Nanobody replacements against a DUF7668 domain

A tyrosine on a beta strand, met by both a hydrogen bond and nonpolar side chains, marks this site on a DUF7668 domain-containing protein from Bacteroidales.

Target sequence: MASIEEYKKRIQEFIYCLVRKDYQAVNNLMLANSVPIQDIRRVIEEYGCTIIPLPVKAFDLALSYQISDKQVDIYIPLWSEEEGQSDLTLSLSCFKNENKIKINDLEVL

Starting nanobody: QLQLVESGGGLVQAGGSMRLSCAASRNIGGYVMGWHRQAPGKQRELVAKIEGSKTTYADSVKGRFTISRDNTKNTVYLQMNSLKVEDTAVYYCAAIDIRALKLYWGQGTQVTVSS

Computed backbone of the complex, before any changes:
Amino acid sequence: MASIEEYKKRIQEFIYCLVRKDYQAVNNLMLANSVPIQDIRRVIEEYGCTIIPLPVKAFDLALSYQISDKQVDIYIPLWSEEEGQSDLTLSLSCFKNENKIKINDLEVL
Amino acid sequence: QLQLVESGGGLVQAGGSMRLSCAASRNIGGYVMGWHRQAPGKQRELVAKIEGSKTTYADSVKGRFTISRDNTKNTVYLQMNSLKVEDTAVYYCAAIDIRALKLYWGQGTQVTVSS
């Protein structure tokens, strides 16, 4: 969707840092009111997959939900080596004029 | 496929109250339900949403509007109090099926607040 295009690059960067397990970089990309990165790591570990960078088509499968002219909520499946599109869904908020993202949840759907 | 039908819109005087209803064609217990509005020449914006028991409101309506749901009737409500002319808009019911990553919209109902 047109609104998700504005935020695509920072979502891709967040996932890339997570794939590399660069948790300092992950934290630096997150707003302070996000879920703790420890919870994100735990959910991935318990699910038992090797996450990979988002393929180009991943954003076609995402849901964007326009909250206001300044905020979009995005739900996007993570991808893994084992499954391709996984059942792990990342819920996040992106804000106009803010480089960091708010991670709301990561859960198996 | 989920279908959403809004009702309860119409004309109301500033300072008045109005209740909107959104009837869903199936159980809404696992959905994020929301009300959005679009004023003429403006972008559609969230008014209120409800996920489980958690509610969220736009700053412009906080304290005046209340979202609620009755899962036994598959219905979501928006109680609008202390209405202002600026609340004039088409109000849309929305539902997000998080598991399928699908967003459903109703047809909208017009709310007009006259001074």

Every structure and outcome here is a computational prediction, with nothing measured experimentally. Numbering runs sequentially along each chain, without an antibody scheme.

That tyrosine, the target's Y65, hydrogen-bonds to binder H36. Binder L46 pairs backbones with target I67, binder K49 forms a salt bridge with target D73, and the CDR3 loop covers target L63, Y65, Y75, P77 and L109. Each trial alters the best design so far, the incumbent, and is compared with it.

1. Q: Does I98G strengthen, weaken or preserve binding? A: It weakens it greatly, by this estimate. In CDR3, I98 rests against target Y75 and L109; with glycine, no reliable binding arrangement emerges. Losing the nonpolar side chain and loosening the backbone could both contribute.

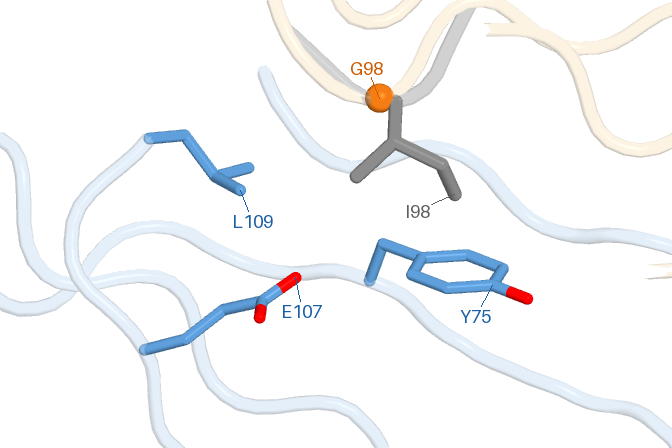
I98G laid onto the earlier design's pose, with the old side chain gray, the new residue orange, and target Y75, E107 and L109 blue. In every panel, a dashed line is a polar contact in that particular model; some don't hold up in repeat predictions, and the text doesn't count them.

2. Q: Does I96V, also in CDR3, improve or worsen binding? A: It improves predicted binding and becomes the incumbent. Isoleucine touches target L63, Y65 and Y75, while valine keeps only the tyrosines. Binder R99 and L101 also lose their packing against target L109 and Y75, respectively. These losses do not explain the gain; perhaps the smaller side chain seats more easily.

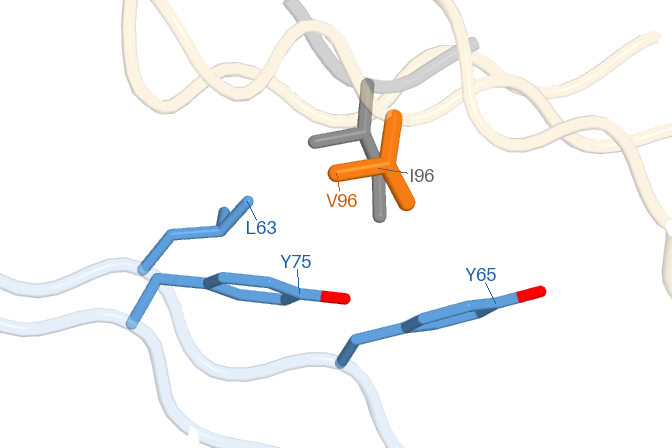
I96V beside target L63, Y65 and Y75.

3. Q: Would V32I/T56E be worth keeping? A: Yes, modelled binding improves, and both carry forward. In CDR1, V32 only grazes target Y75, whereas the longer isoleucine lies against it, and binder L101 regains that ring too. Position 56 in CDR2 has no steady contact either way. Better coverage of Y75 is plausible, but neither replacement is tested alone.

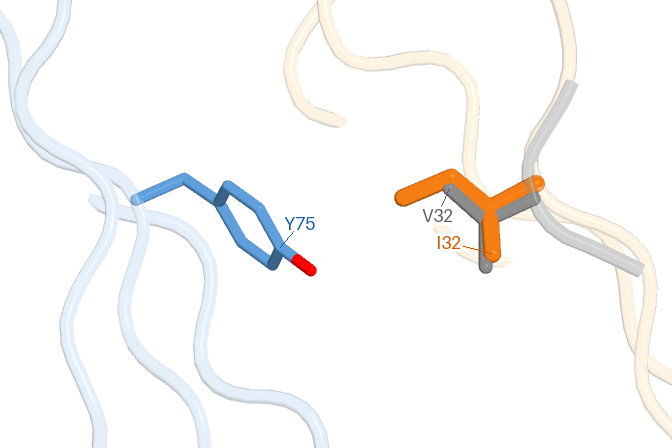
V32I beside target Y75.

4. Q: Is K102S a gain or a loss? A: Seemingly a wash in the prediction, so lysine stays. Either side chain at this CDR3 position merely brushes target L63, which may be why removing the charge matters little.

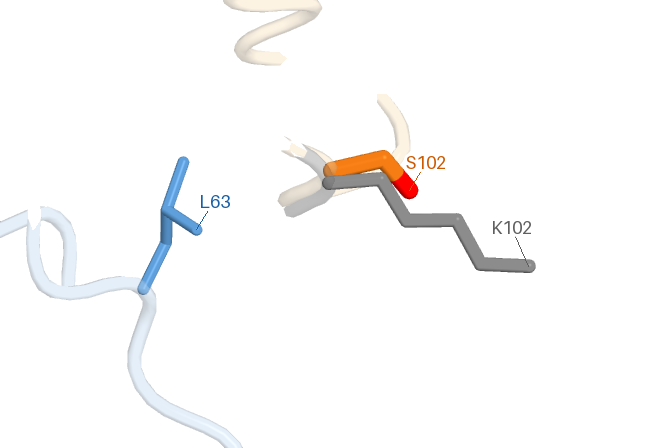
K102S beside target L63.

5. Q: Does V96A/I98Y hold the target as well as before? A: No, its computed hold is far weaker. The incumbent sets V96 against target Y65 and I98 against target Y75 and L109, but the variant cannot be placed with confidence. Alanine may be too small, tyrosine too bulky, or both.

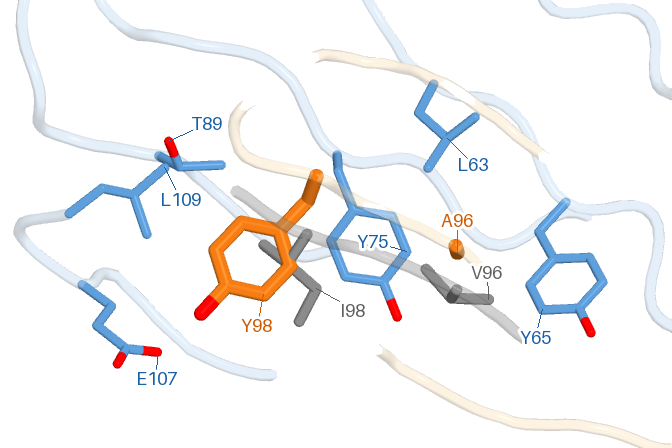
V96A/I98Y among target L63, Y65, Y75 and L109.

6. Q: What is your estimate for A94V/V96Y: stronger, weaker or unchanged? A: Much weaker, as predicted here. In CDR3, A94 skims target Y65 and V96 rests on it. Enlarging both may crowd that ring, though the variant gives no dependable structure to check.

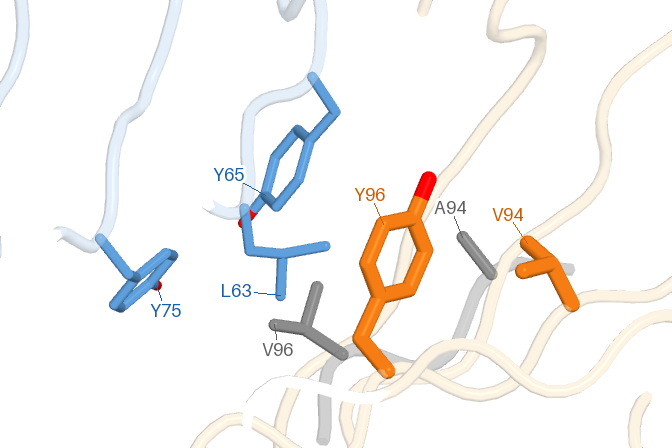
A94V/V96Y near target L63, Y65 and Y75.

7. Q: Does R99G/L101K improve or worsen binding? A: It worsens it sharply in the model. In CDR3, L101 nestles among target L63, Y75 and P77; lysine meets target L61 instead. Glycine gives up R99's faint touch on target L109, and binder W105 loses target Y65. A charge probably suits the leucine's nonpolar patch poorly, although glycine may share the blame.

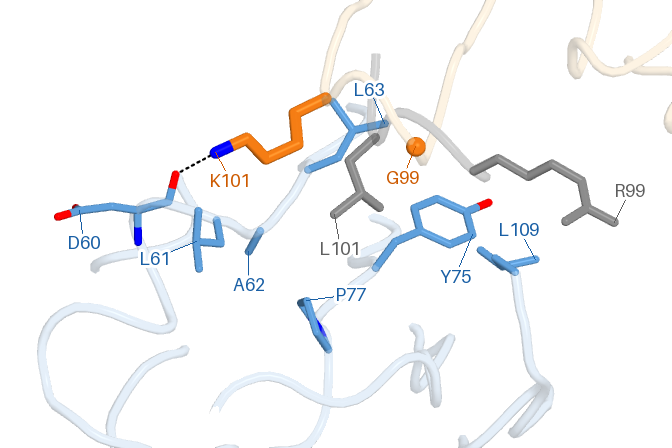
R99G/L101K with target L61, L63, Y75, P77 and L109.

8. Q: Would I98V be worth adopting? A: Not especially; predicted binding barely changes, and isoleucine stays. Valine still reaches target Y75 and L109, suggesting that a slightly shorter branched side chain suffices in this setting.

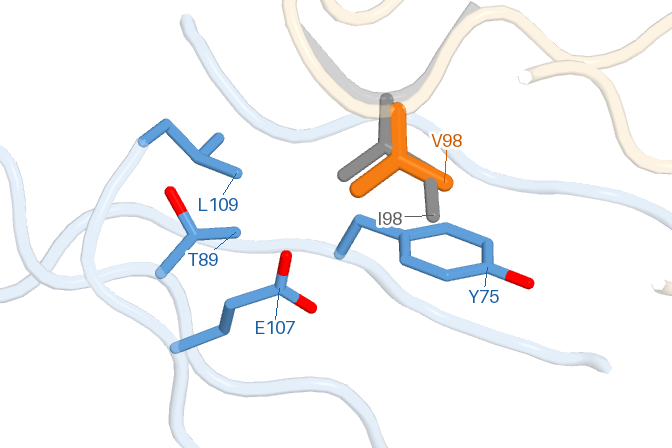
I98V near target Y75, T89, E107 and L109.

9. Q: Would you call I98P a gain or a loss? A: A loss, as computed. Isoleucine's packing against target Y75 and L109 dwindles to a light touch on L109, and binder Q43 loses target D69. Proline's ring probably lacks the reach and may also constrain the loop.

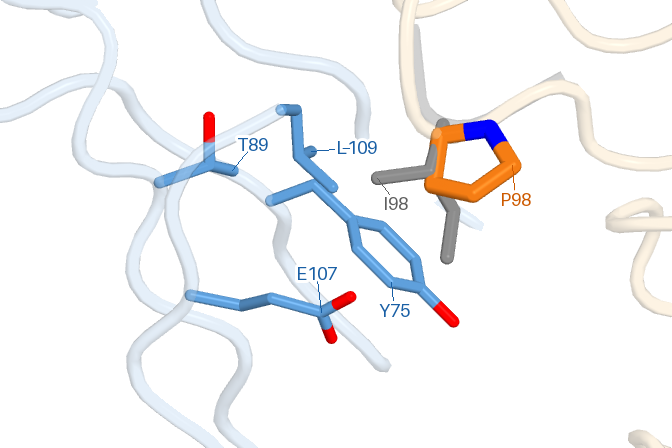
I98P near target Y75, T89, E107 and L109.

10. Q: Does V96L/I98V hold on as well as the incumbent? A: No, it is expected to hold far less well. Leucine adds target L63 and Y75 to valine's contact with Y65, while position 98 keeps its partners. Since I98V alone is neutral, suspicion falls on leucine or the combination, despite the added contacts.

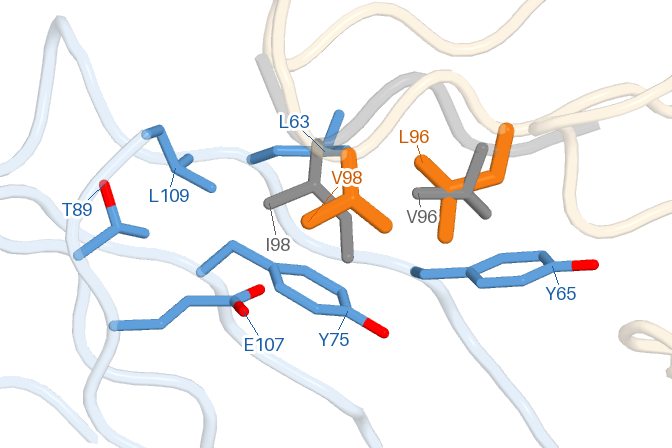
V96L/I98V among target L63, Y65, Y75 and L109.

11. Q: Does L101T/L103Y strengthen, weaken or preserve binding? A: It weakens it severely, by this estimate. These CDR3 leucines cover target L63, Y75 and P77 from position 101, and Y65 from 103. The variant finds no convincing placement. Short, polar threonine or bulky tyrosine could each disturb this nonpolar fit.

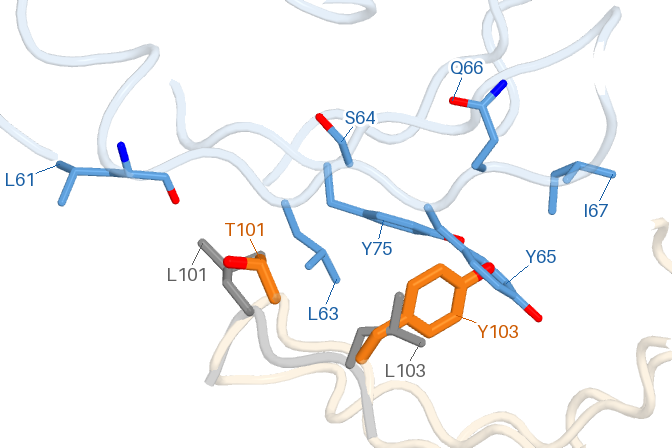
L101T/L103Y laid onto the earlier design's pose, near target L61, L63, Y65 and Y75.

12. Q: Does V96L alone improve or worsen binding? A: It worsens predicted binding, though less than when paired with I98V. Leucine again touches target L63, Y65 and Y75, where valine rests only on Y65. Wider contact need not mean better fit, and the extra bulk may be hard to accommodate.

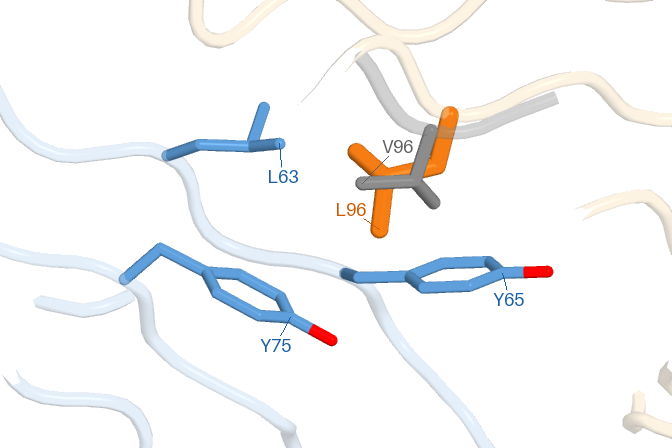
V96L beside target L63, Y65 and Y75.

13. Q: Is V96I/R99K worth keeping? A: No, computed binding declines. Isoleucine adds target L63 to Y65, lysine grazes target L109 as arginine does, and binder Q43 loses target D69. This agrees with trial 2's preference for valine, although lysine's share is unknown.

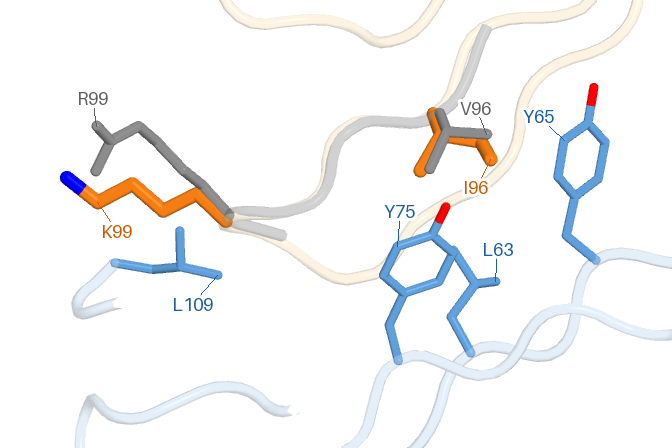
V96I/R99K with target L63, Y65, Y75 and L109.

14. Q: Is E51R, in CDR2, a gain or a loss? A: A predicted gain, and the new incumbent. Glutamate puts a negative charge close to the target's negative E107; arginine forms a salt bridge with it. Turning repulsion into attraction is the likely reason. Binder R99 also settles against target L109.

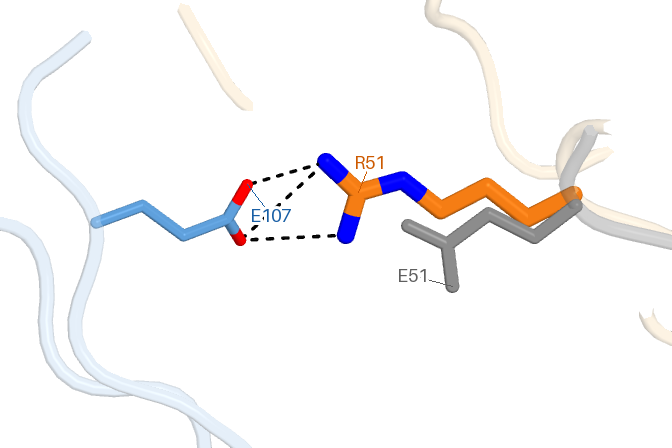
E51R beside target E107.

15. Q: Does I98V/L103M keep the same hold? A: No, its modelled hold is much poorer. Position 98 retains target Y75 and L109, but methionine keeps only Y65 of leucine's target partners, L63 and Y65. Branched leucine may fill this space better, though I98V, neutral alone earlier, could cost something in combination.

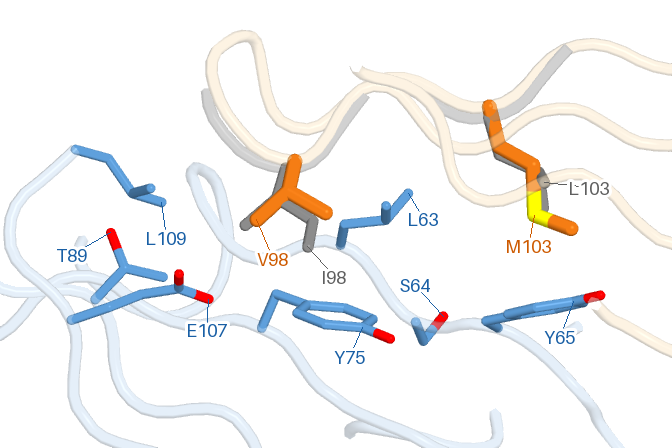
I98V/L103M among target L63, Y65, Y75 and L109.

16. Q: Would you expect I32W/A94I to strengthen, weaken or preserve binding? A: It weakens it greatly, by this estimate. Tryptophan only skims target Y75, where isoleucine packs. Binder I94 meets target Y65 more fully than alanine does, and binder V96 gains target Y75. The two larger residues may distort the fit, but their effects cannot be separated.

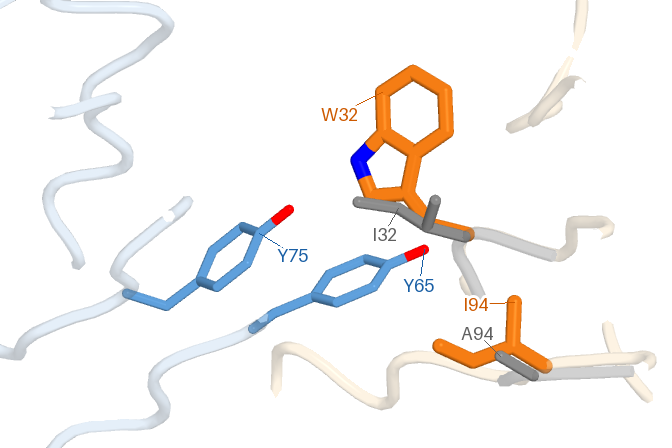
I32W/A94I beside target Y65 and Y75.

17. Q: Does V96D/R99T improve or worsen binding? A: It makes predicted binding far worse. Binder V96 and R99 lie against target Y65 and L109, respectively, and their replacement leaves no trustworthy complex. Burying aspartate's charge against an aromatic ring is probably costly, and threonine may lack arginine's reach.

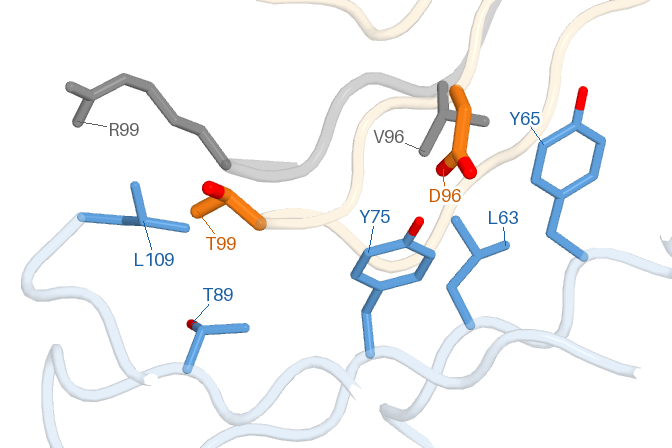
V96D/R99T with target L63, Y65, Y75 and L109.

18. Q: Would L101V be worth adopting? A: No, modelled binding falls. Valine keeps target L63 and picks up L61 but gives up Y75 and P77, while binder W105 loses target Y65. It seems too short to span leucine's patch.

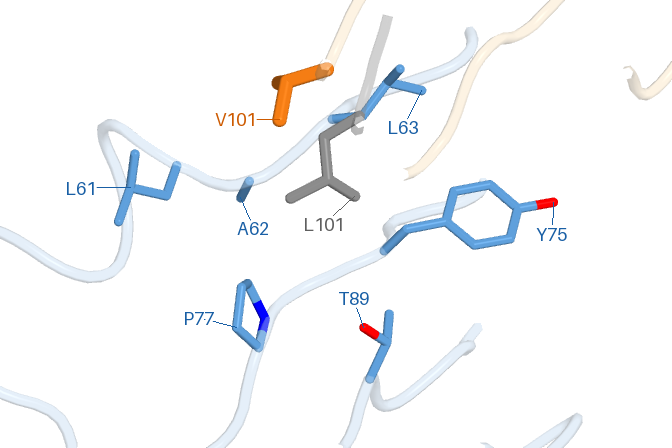
L101V among target L61, L63, Y75 and P77.

19. Q: Is I98M/L101V a gain or a loss? A: A heavy loss, as computed. The incumbent's I98 and L101 both touch target Y75 and its surroundings, whereas the variant's placement is uncertain. Because L101V alone costs less, flexible methionine appears to add a penalty, at least in this pairing.

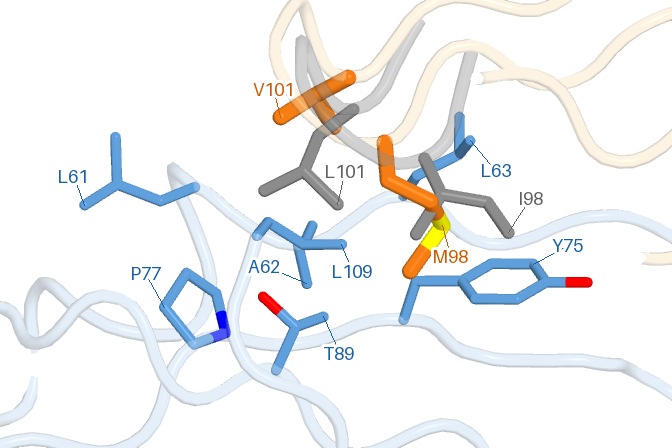
I98M/L101V among target L63, Y75, P77 and L109.

The best design carries V32I/E51R/T56E/I96V. It is predicted to bind far better than the start, with a confidently modelled interface.

Final nanobody: QLQLVESGGGLVQAGGSMRLSCAASRNIGGYIMGWHRQAPGKQRELVAKIRGSKTEYADSVKGRFTISRDNTKNTVYLQMNSLKVEDTAVYYCAAVDIRALKLYWGQGTQVTVSS

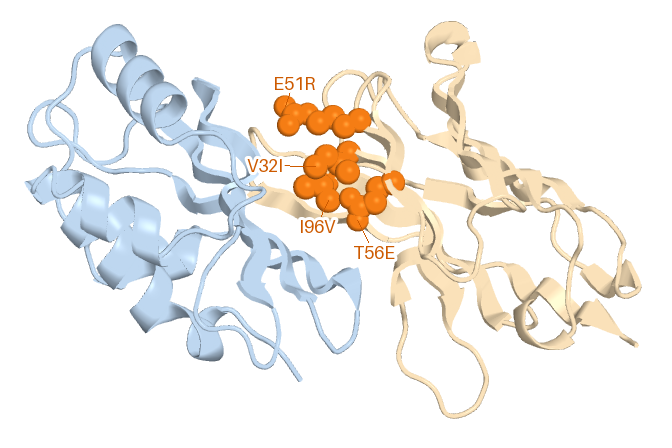
The whole final complex, with the target pale blue, the binder pale orange, and side chains that differ from the start as orange spheres.

What, then, does this target want? The predictions favor moderately sized, branched nonpolar side chains around its Y65 and Y75: on the binder, valine at 96, isoleucine at 98 (or valine, as a lone change), leucine at 101 and, on evidence from paired replacements only, isoleucine at 32 and leucine at 103. They also favor arginine at binder position 51, opposite target E107. Binder H36, L46 and K49 supply polar contacts in both the starting and final models, but go untested.

The predictions argue against an acid at binder position 51, anything larger than valine at 96, glycine or proline at 98, and a shorter side chain at 101. Less directly, they discourage putting charges or bulky aromatics into the nonpolar patch. Side chains that fit appear to matter more here than side chains that touch more residues.